Reshaping a nanobody against aminoglycoside 3'-phosphotransferase

A tryptophan on a helix, with alanines and arginines for neighbours, marks the site on aminoglycoside 3'-phosphotransferase that this nanobody faces. The target, from Pseudomonadota, inactivates aminoglycoside antibiotics by phosphorylating them. Every structure and outcome here is computed, and none is measured.

Target sequence: MNDPVLAALDLPQALRQQLRDYRSRQDELGRSTANVHLLDHPEQEPLVLKVEPQSPVGELADEAARLRWLRQQNLACPEVLAFEIAPEHSFLLMTRLTGQDLASAVGTLTPERIVDILASALKSMHAIDPASCPFDHRLEFRIEDARKRVEAGAVDEEDFDEEREGRTPQGVFEELLRLKPQSEDIVVTHGDACLPNFIADKDAFTGFIDCGRLGLADRHQDLALACWSIRYNLGEEWVAPFLATYGGPAIEEAKISYYRLLDEFF

Starting nanobody: EVQLVESGGGLVQPGRSLTLSCAASGFTIGNAYAGWYRQAPGKQRELVAAIIAPYTFYADSVKGRFTISRDNAKNSIYLQMNSLRPEDTALYYCAASRGGSSLLAYWGQGTQVTVSS

Numbering runs sequentially along each chain, without an antibody scheme. In the starting model, binder CDR2 residues I52, Y55 and F57 lie along the helix bearing that tryptophan, target W69. CDR3 reaches a polar region that includes target D136, E144, D145 and K148, while the framework meets target P56, E84 and I85. Each variant is built on the current lead, initially the starting nanobody, and compared with it. All changes are in the binder.

The Y55R+R98T variant's affinity is estimated to be far lower than the lead's. Binder Y55 normally rests against target A65, R68 and W69, hydrogen bonding to Q72 and the W69 backbone, while binder R98 forms a salt bridge with target E144. The variant cannot be placed reliably, so its contacts are unknown. Putting a positive charge beside target R68 and removing the salt bridge could both hurt. Neither change is kept.

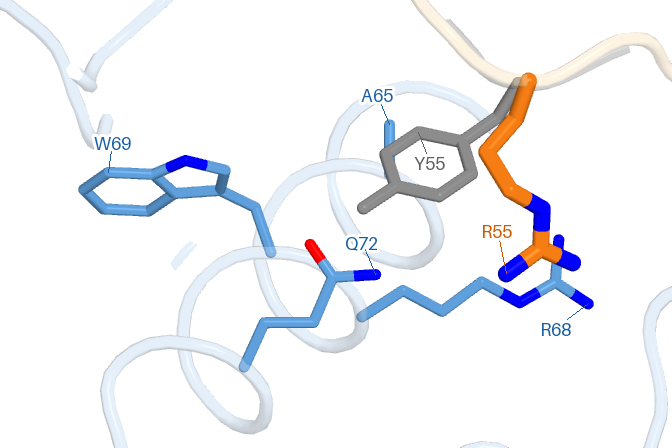
Y55R overlaid on the earlier pose, with the old side chain gray, the new one orange and target A65, R68, W69 and Q72 blue. In every panel, a dashed line is a polar contact in that particular model; the text follows the consensus of the predictions, so the two can differ.

F57W+S102R sharply reduces predicted engagement. In the lead, binder F57 sits among target A61, A64, A65 and F83, and binder S102 hydrogen bonds to target D62. No dependable pose emerges for the variant. Both replacements are larger, so crowding is plausible at either position. The lead stands.

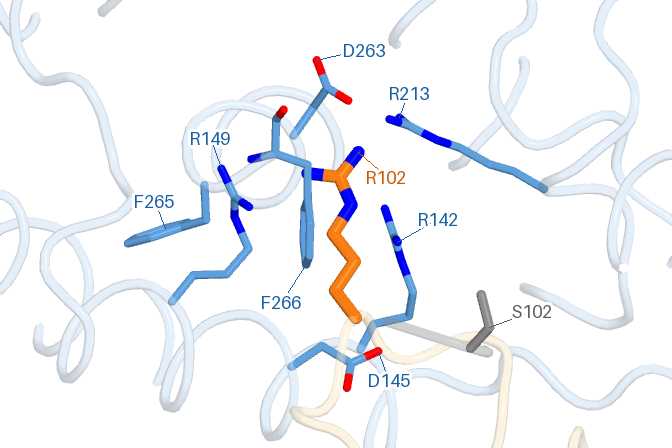
S102R overlaid on the earlier pose, near target R142, D145, R149 and F266.

F57V+S102R gives a large predicted loss of affinity and is dropped, again without a trustworthy pose. Valine probably cannot fill the nonpolar patch that binder F57 covers. The recurring S102R is also suspect, even though arginine might seem a natural partner for target D62, but neither variant tests it alone.

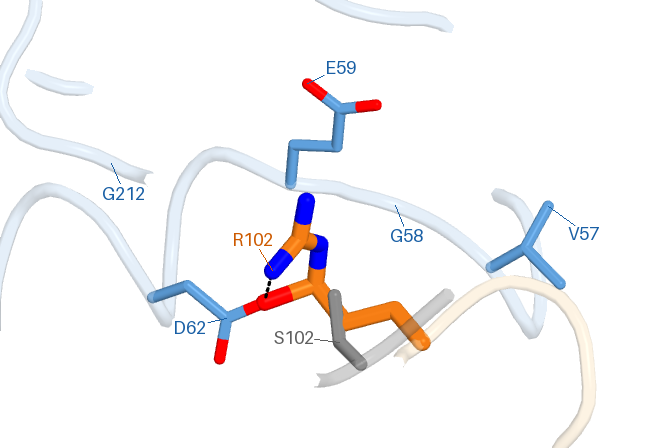
S102R with target V57, G58, E59, D62 and G212.

After A32G+G99S, the binder is expected to match the lead in affinity. Binder position 32 has no lasting target contact either way, and position 99 only grazes target D136 and F141 as glycine or serine. Elsewhere, binder N31 gains a hydrogen bond to the target P134 backbone and binder A105 settles against target P56, while binder D60 loses its backbone bond to target I85. These shifts may cancel. The lead is unchanged.

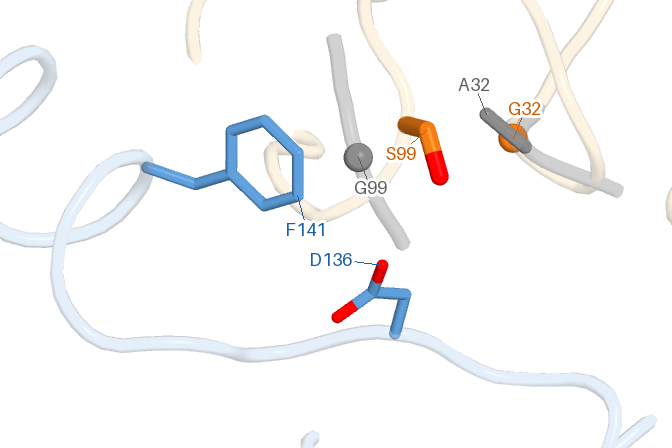
G99S and A32G, with target D136 and F141.

Against the current lead, Y55F+A105L is predicted to bind more strongly. Binder F55 keeps the ring's contacts with target A65, R68 and W69 but gives up tyrosine's hydrogen bonds, suggesting that the ring matters more than the hydroxyl. Binder L105, like the alanine before it, only brushes target P56. The contacts do not explain the gain or assign it to either change. Both are carried forward.

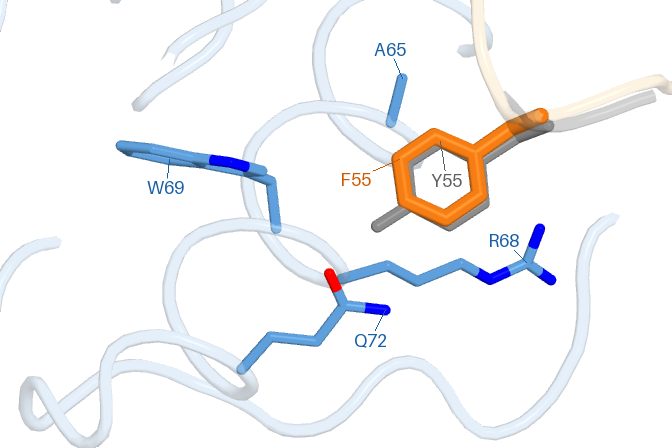
Y55F beside target A65, R68, W69 and Q72.

The estimated affinity of I29L+A32G is higher than the lead's. Neither CDR1 position steadily touches the target before or after, and binder L103 even loses contact with target D145. An effect on loop shape is possible, but the interface offers no explanation. This variant becomes the current lead.

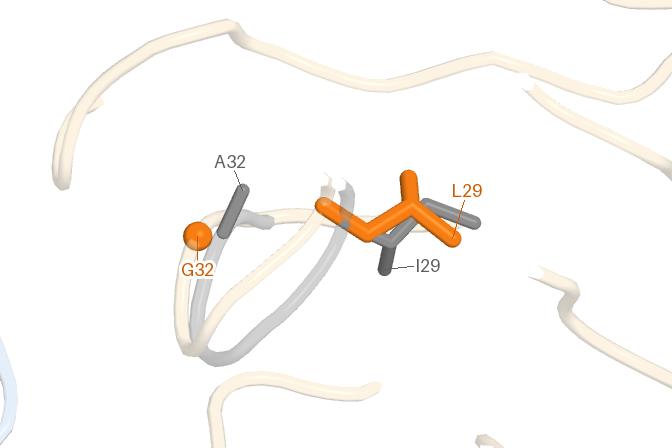
I29L and A32G, with no target residue close enough to draw.

The modelled effect of N31V+F55E is greatly reduced engagement. Binder V31 keeps the CDR1 contact with target P134 and adds F135. Binder E55 forms a salt bridge with target R68 but leaves A65 and W69. Its neighbours shift too: binder I52 loses target D62, and binder F57 trades target A61 and A64 for I85. A charge pair seems a poor substitute for a ring lying along the helix, although N31V may contribute. Both are discarded.

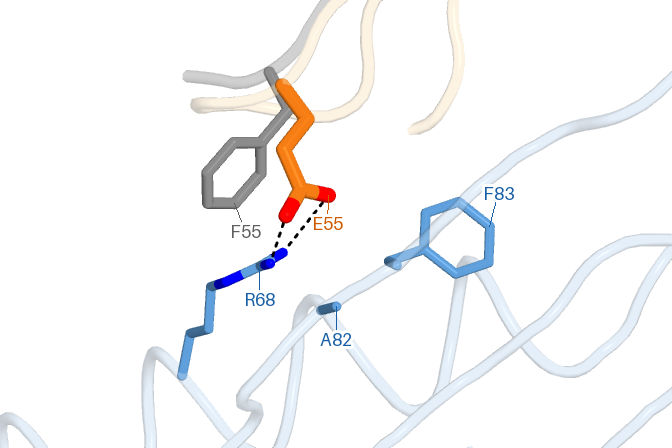
F55E near target R68, A82 and F83, with the old binder overlaid on the new pose.

F57R+R98N brings a steep predicted loss, and no reliable pose. In the current lead, binder F57 covers its alanine-rich patch and binder R98 now leans on target F141. Arginine at 57 would put charge against a nonpolar surface, while asparagine at 98 may be too short to reach its partner. The lead stays.

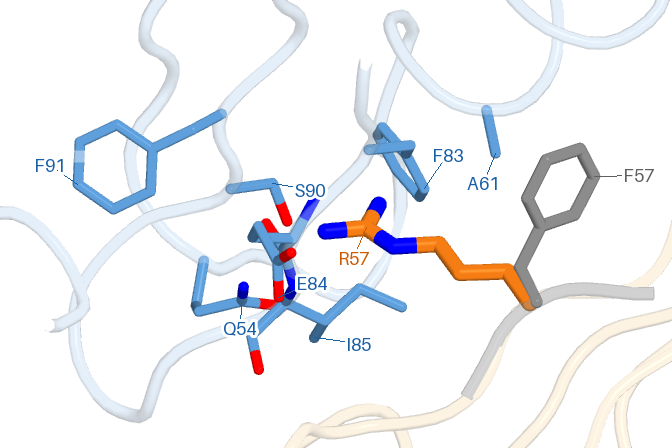
F57R overlaid on the earlier pose, near target A61, F83, E84 and I85.

After A59M+Y106N, affinity is expected to fall below the lead's. Binder M59 touches target I85 just as alanine does, gaining no new partner. In CDR3, binder Y106 lies against target K148 and hydrogen bonds to E144, whereas asparagine holds neither contact. Lost reach is a plausible cost, though the added bulk at 59 may matter too. Neither change is retained.

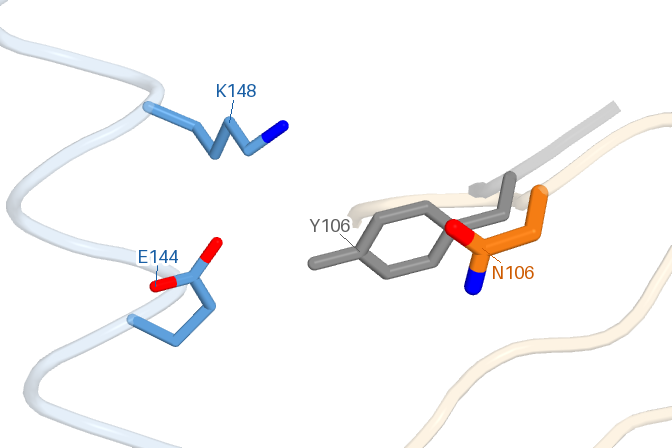
Y106N with target E144 and K148.

Compared with the lead, G100H+L104H is far weaker in predicted binding. Binder G100 uses its backbone to hydrogen bond with target R66 and D136. Histidine keeps the R66 bond and adds contacts along target P134, F135 and D136, but loses the backbone-to-backbone pairing with D136. Binder H104 retains target K148 but loses D145, and binder Y106 loses its bond to target E144. The new contacts may come at the price of a distorted CDR3. The pair is dropped.

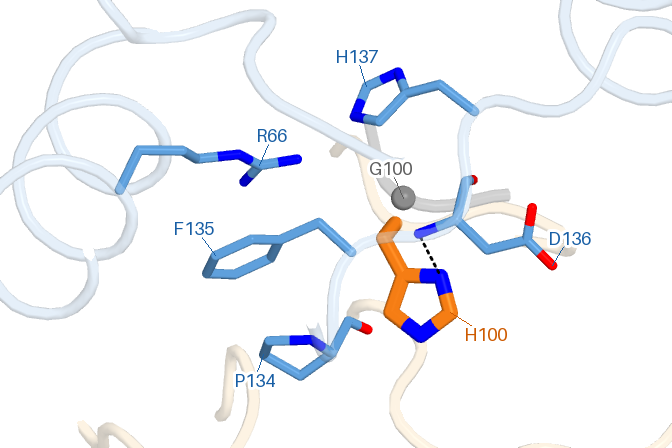
G100H among target R66, P134, F135, D136 and H137.

The P54E+G99S variant's affinity is estimated to exceed the lead's. Binder P54 has no steady partner, whereas glutamate reaches from CDR2 to hydrogen bond with target Q72. Binder S99 now rests on target F141 and binder A53 on target P134, although binder Y106 loses its bond to target E144. G99S appeared earlier in a neutral pair, which hints at P54E, but the different background leaves the credit unsettled. Both changes join the lead.

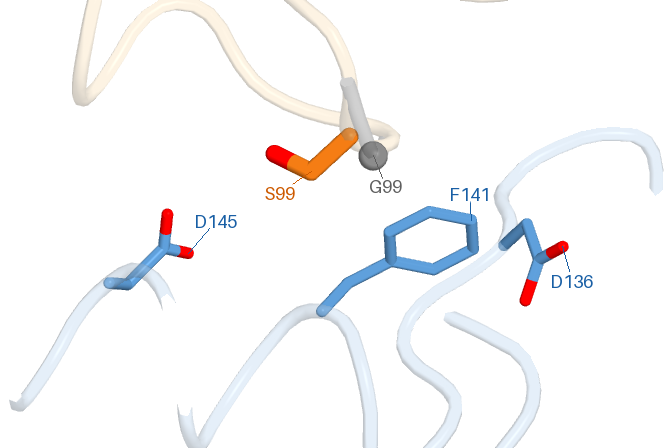
G99S with target D136, F141 and D145.

Y58I+L104G leaves predicted engagement comparable to the lead's. Binder position 58 only skims target I85 either way. Glycine at 104 largely gives up leucine's contacts with target D145 and K148, but the binder L105 backbone now bonds to that lysine, and binder D60 settles against target E84 and I85. These gains may compensate. The current lead is retained.

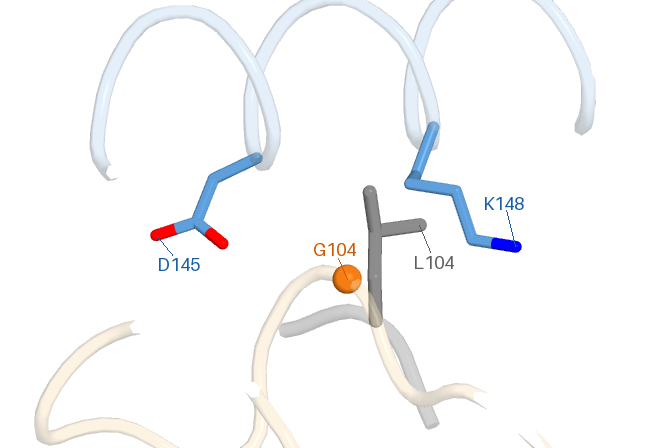
L104G beside target D145 and K148.

A53I+A59Y yields a predicted loss of affinity. Both larger side chains touch more of the target: binder I53 adds target F135 to P134, and binder Y59 adds target A86 and P87 to I85. However, binder E54 loses its bond to target Q72. Extra bulk may nudge CDR2 out of its preferred seat. Both alanines stay.

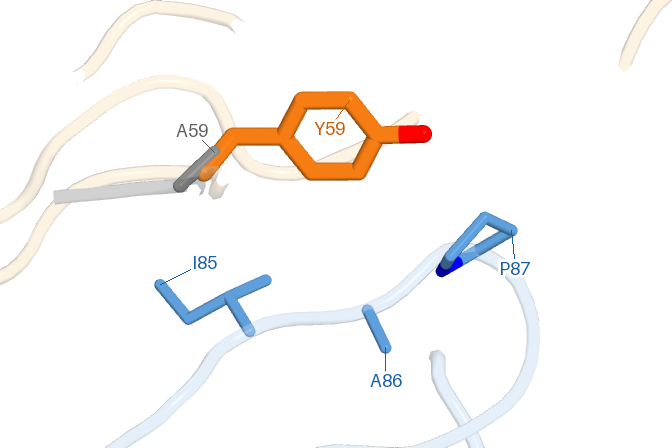
A59Y with target I85, A86 and P87.

After F55M+F57W, the binder is expected to lose affinity relative to the lead. Binder M55 keeps target A65 and R68 but no longer reaches W69. Binder W57 meets the same partners as phenylalanine, and binder E54 again loses target Q72. The missing aromatic contact or the larger ring could be responsible, so both phenylalanines remain.

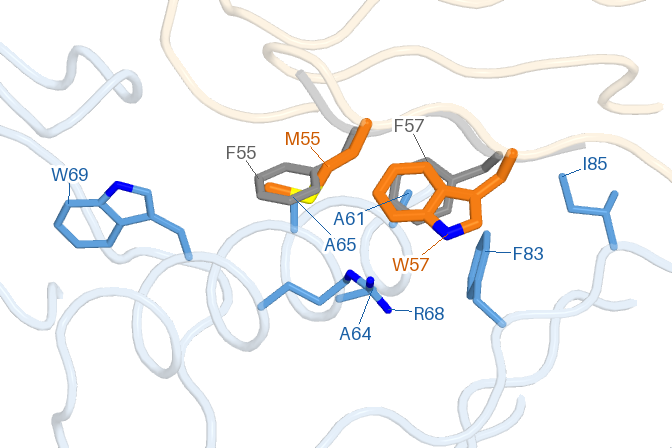
F57W and F55M along target A61, A65, R68, W69 and F83.

Set against the lead, I52E+G100N is predicted to bind far more weakly, and its placement is uncertain. Binder I52 normally sits among target A61, D62, A65 and F135, where glutamate would bring negative charge beside an aspartate. Asparagine at binder position 100 might disturb the backbone bonds to target R66 and D136. Neither change is adopted.

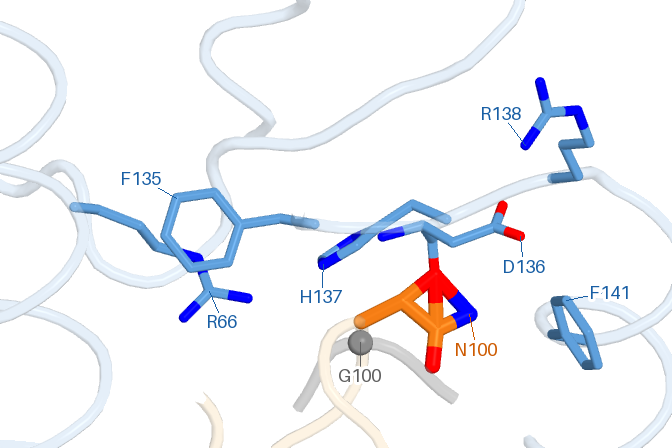
G100N overlaid on the earlier pose, near target R66, F135, D136 and H137.

The best design overall carries I29L+A32G+P54E+Y55F+G99S+A105L. It is predicted to bind far better than the starting nanobody, and its interface is modelled with confidence.

Final sequence: EVQLVESGGGLVQPGRSLTLSCAASGFTLGNGYAGWYRQAPGKQRELVAAIIAEFTFYADSVKGRFTISRDNAKNSIYLQMNSLRPEDTALYYCAASRSGSSLLLYWGQGTQVTVSS

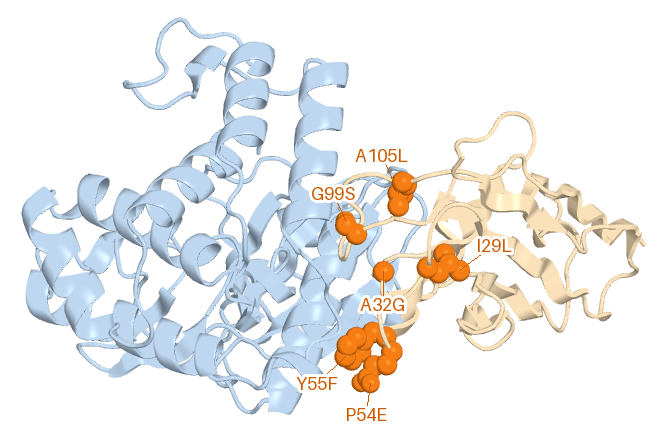
The final complex, with the target pale blue, the binder pale orange and side chains that differ from the start as orange spheres.

For this target, the predictions favor a nonpolar CDR2 face along the helix: binder I52 against target A61, A65 and F135, binder F55 against target A65, R68 and W69, and binder F57 over the target's alanines and F83. Around that face, they favor small residues at binder positions 53 and 59, and a glutamate at 54 that reaches target Q72. The framework adds support, with binder Y37 and W107 on target P56, binder L47 on target I85 and binder K63 paired with target E84.

In CDR3, the favored pattern is compact: binder S99 on target F141, binder G100 bonding through its backbone to target R66 and D136, and binder S102 bonding to target D62. Binder L29, G32 and L105 accompany predicted gains despite little or no direct contact. Because changes come in pairs, these individual preferences remain inferences. The predictions argue against charge at binder positions 52, 55 and 57, against bulk at 53, 59, 100 and 102, and against accepting a change merely because it adds contacts.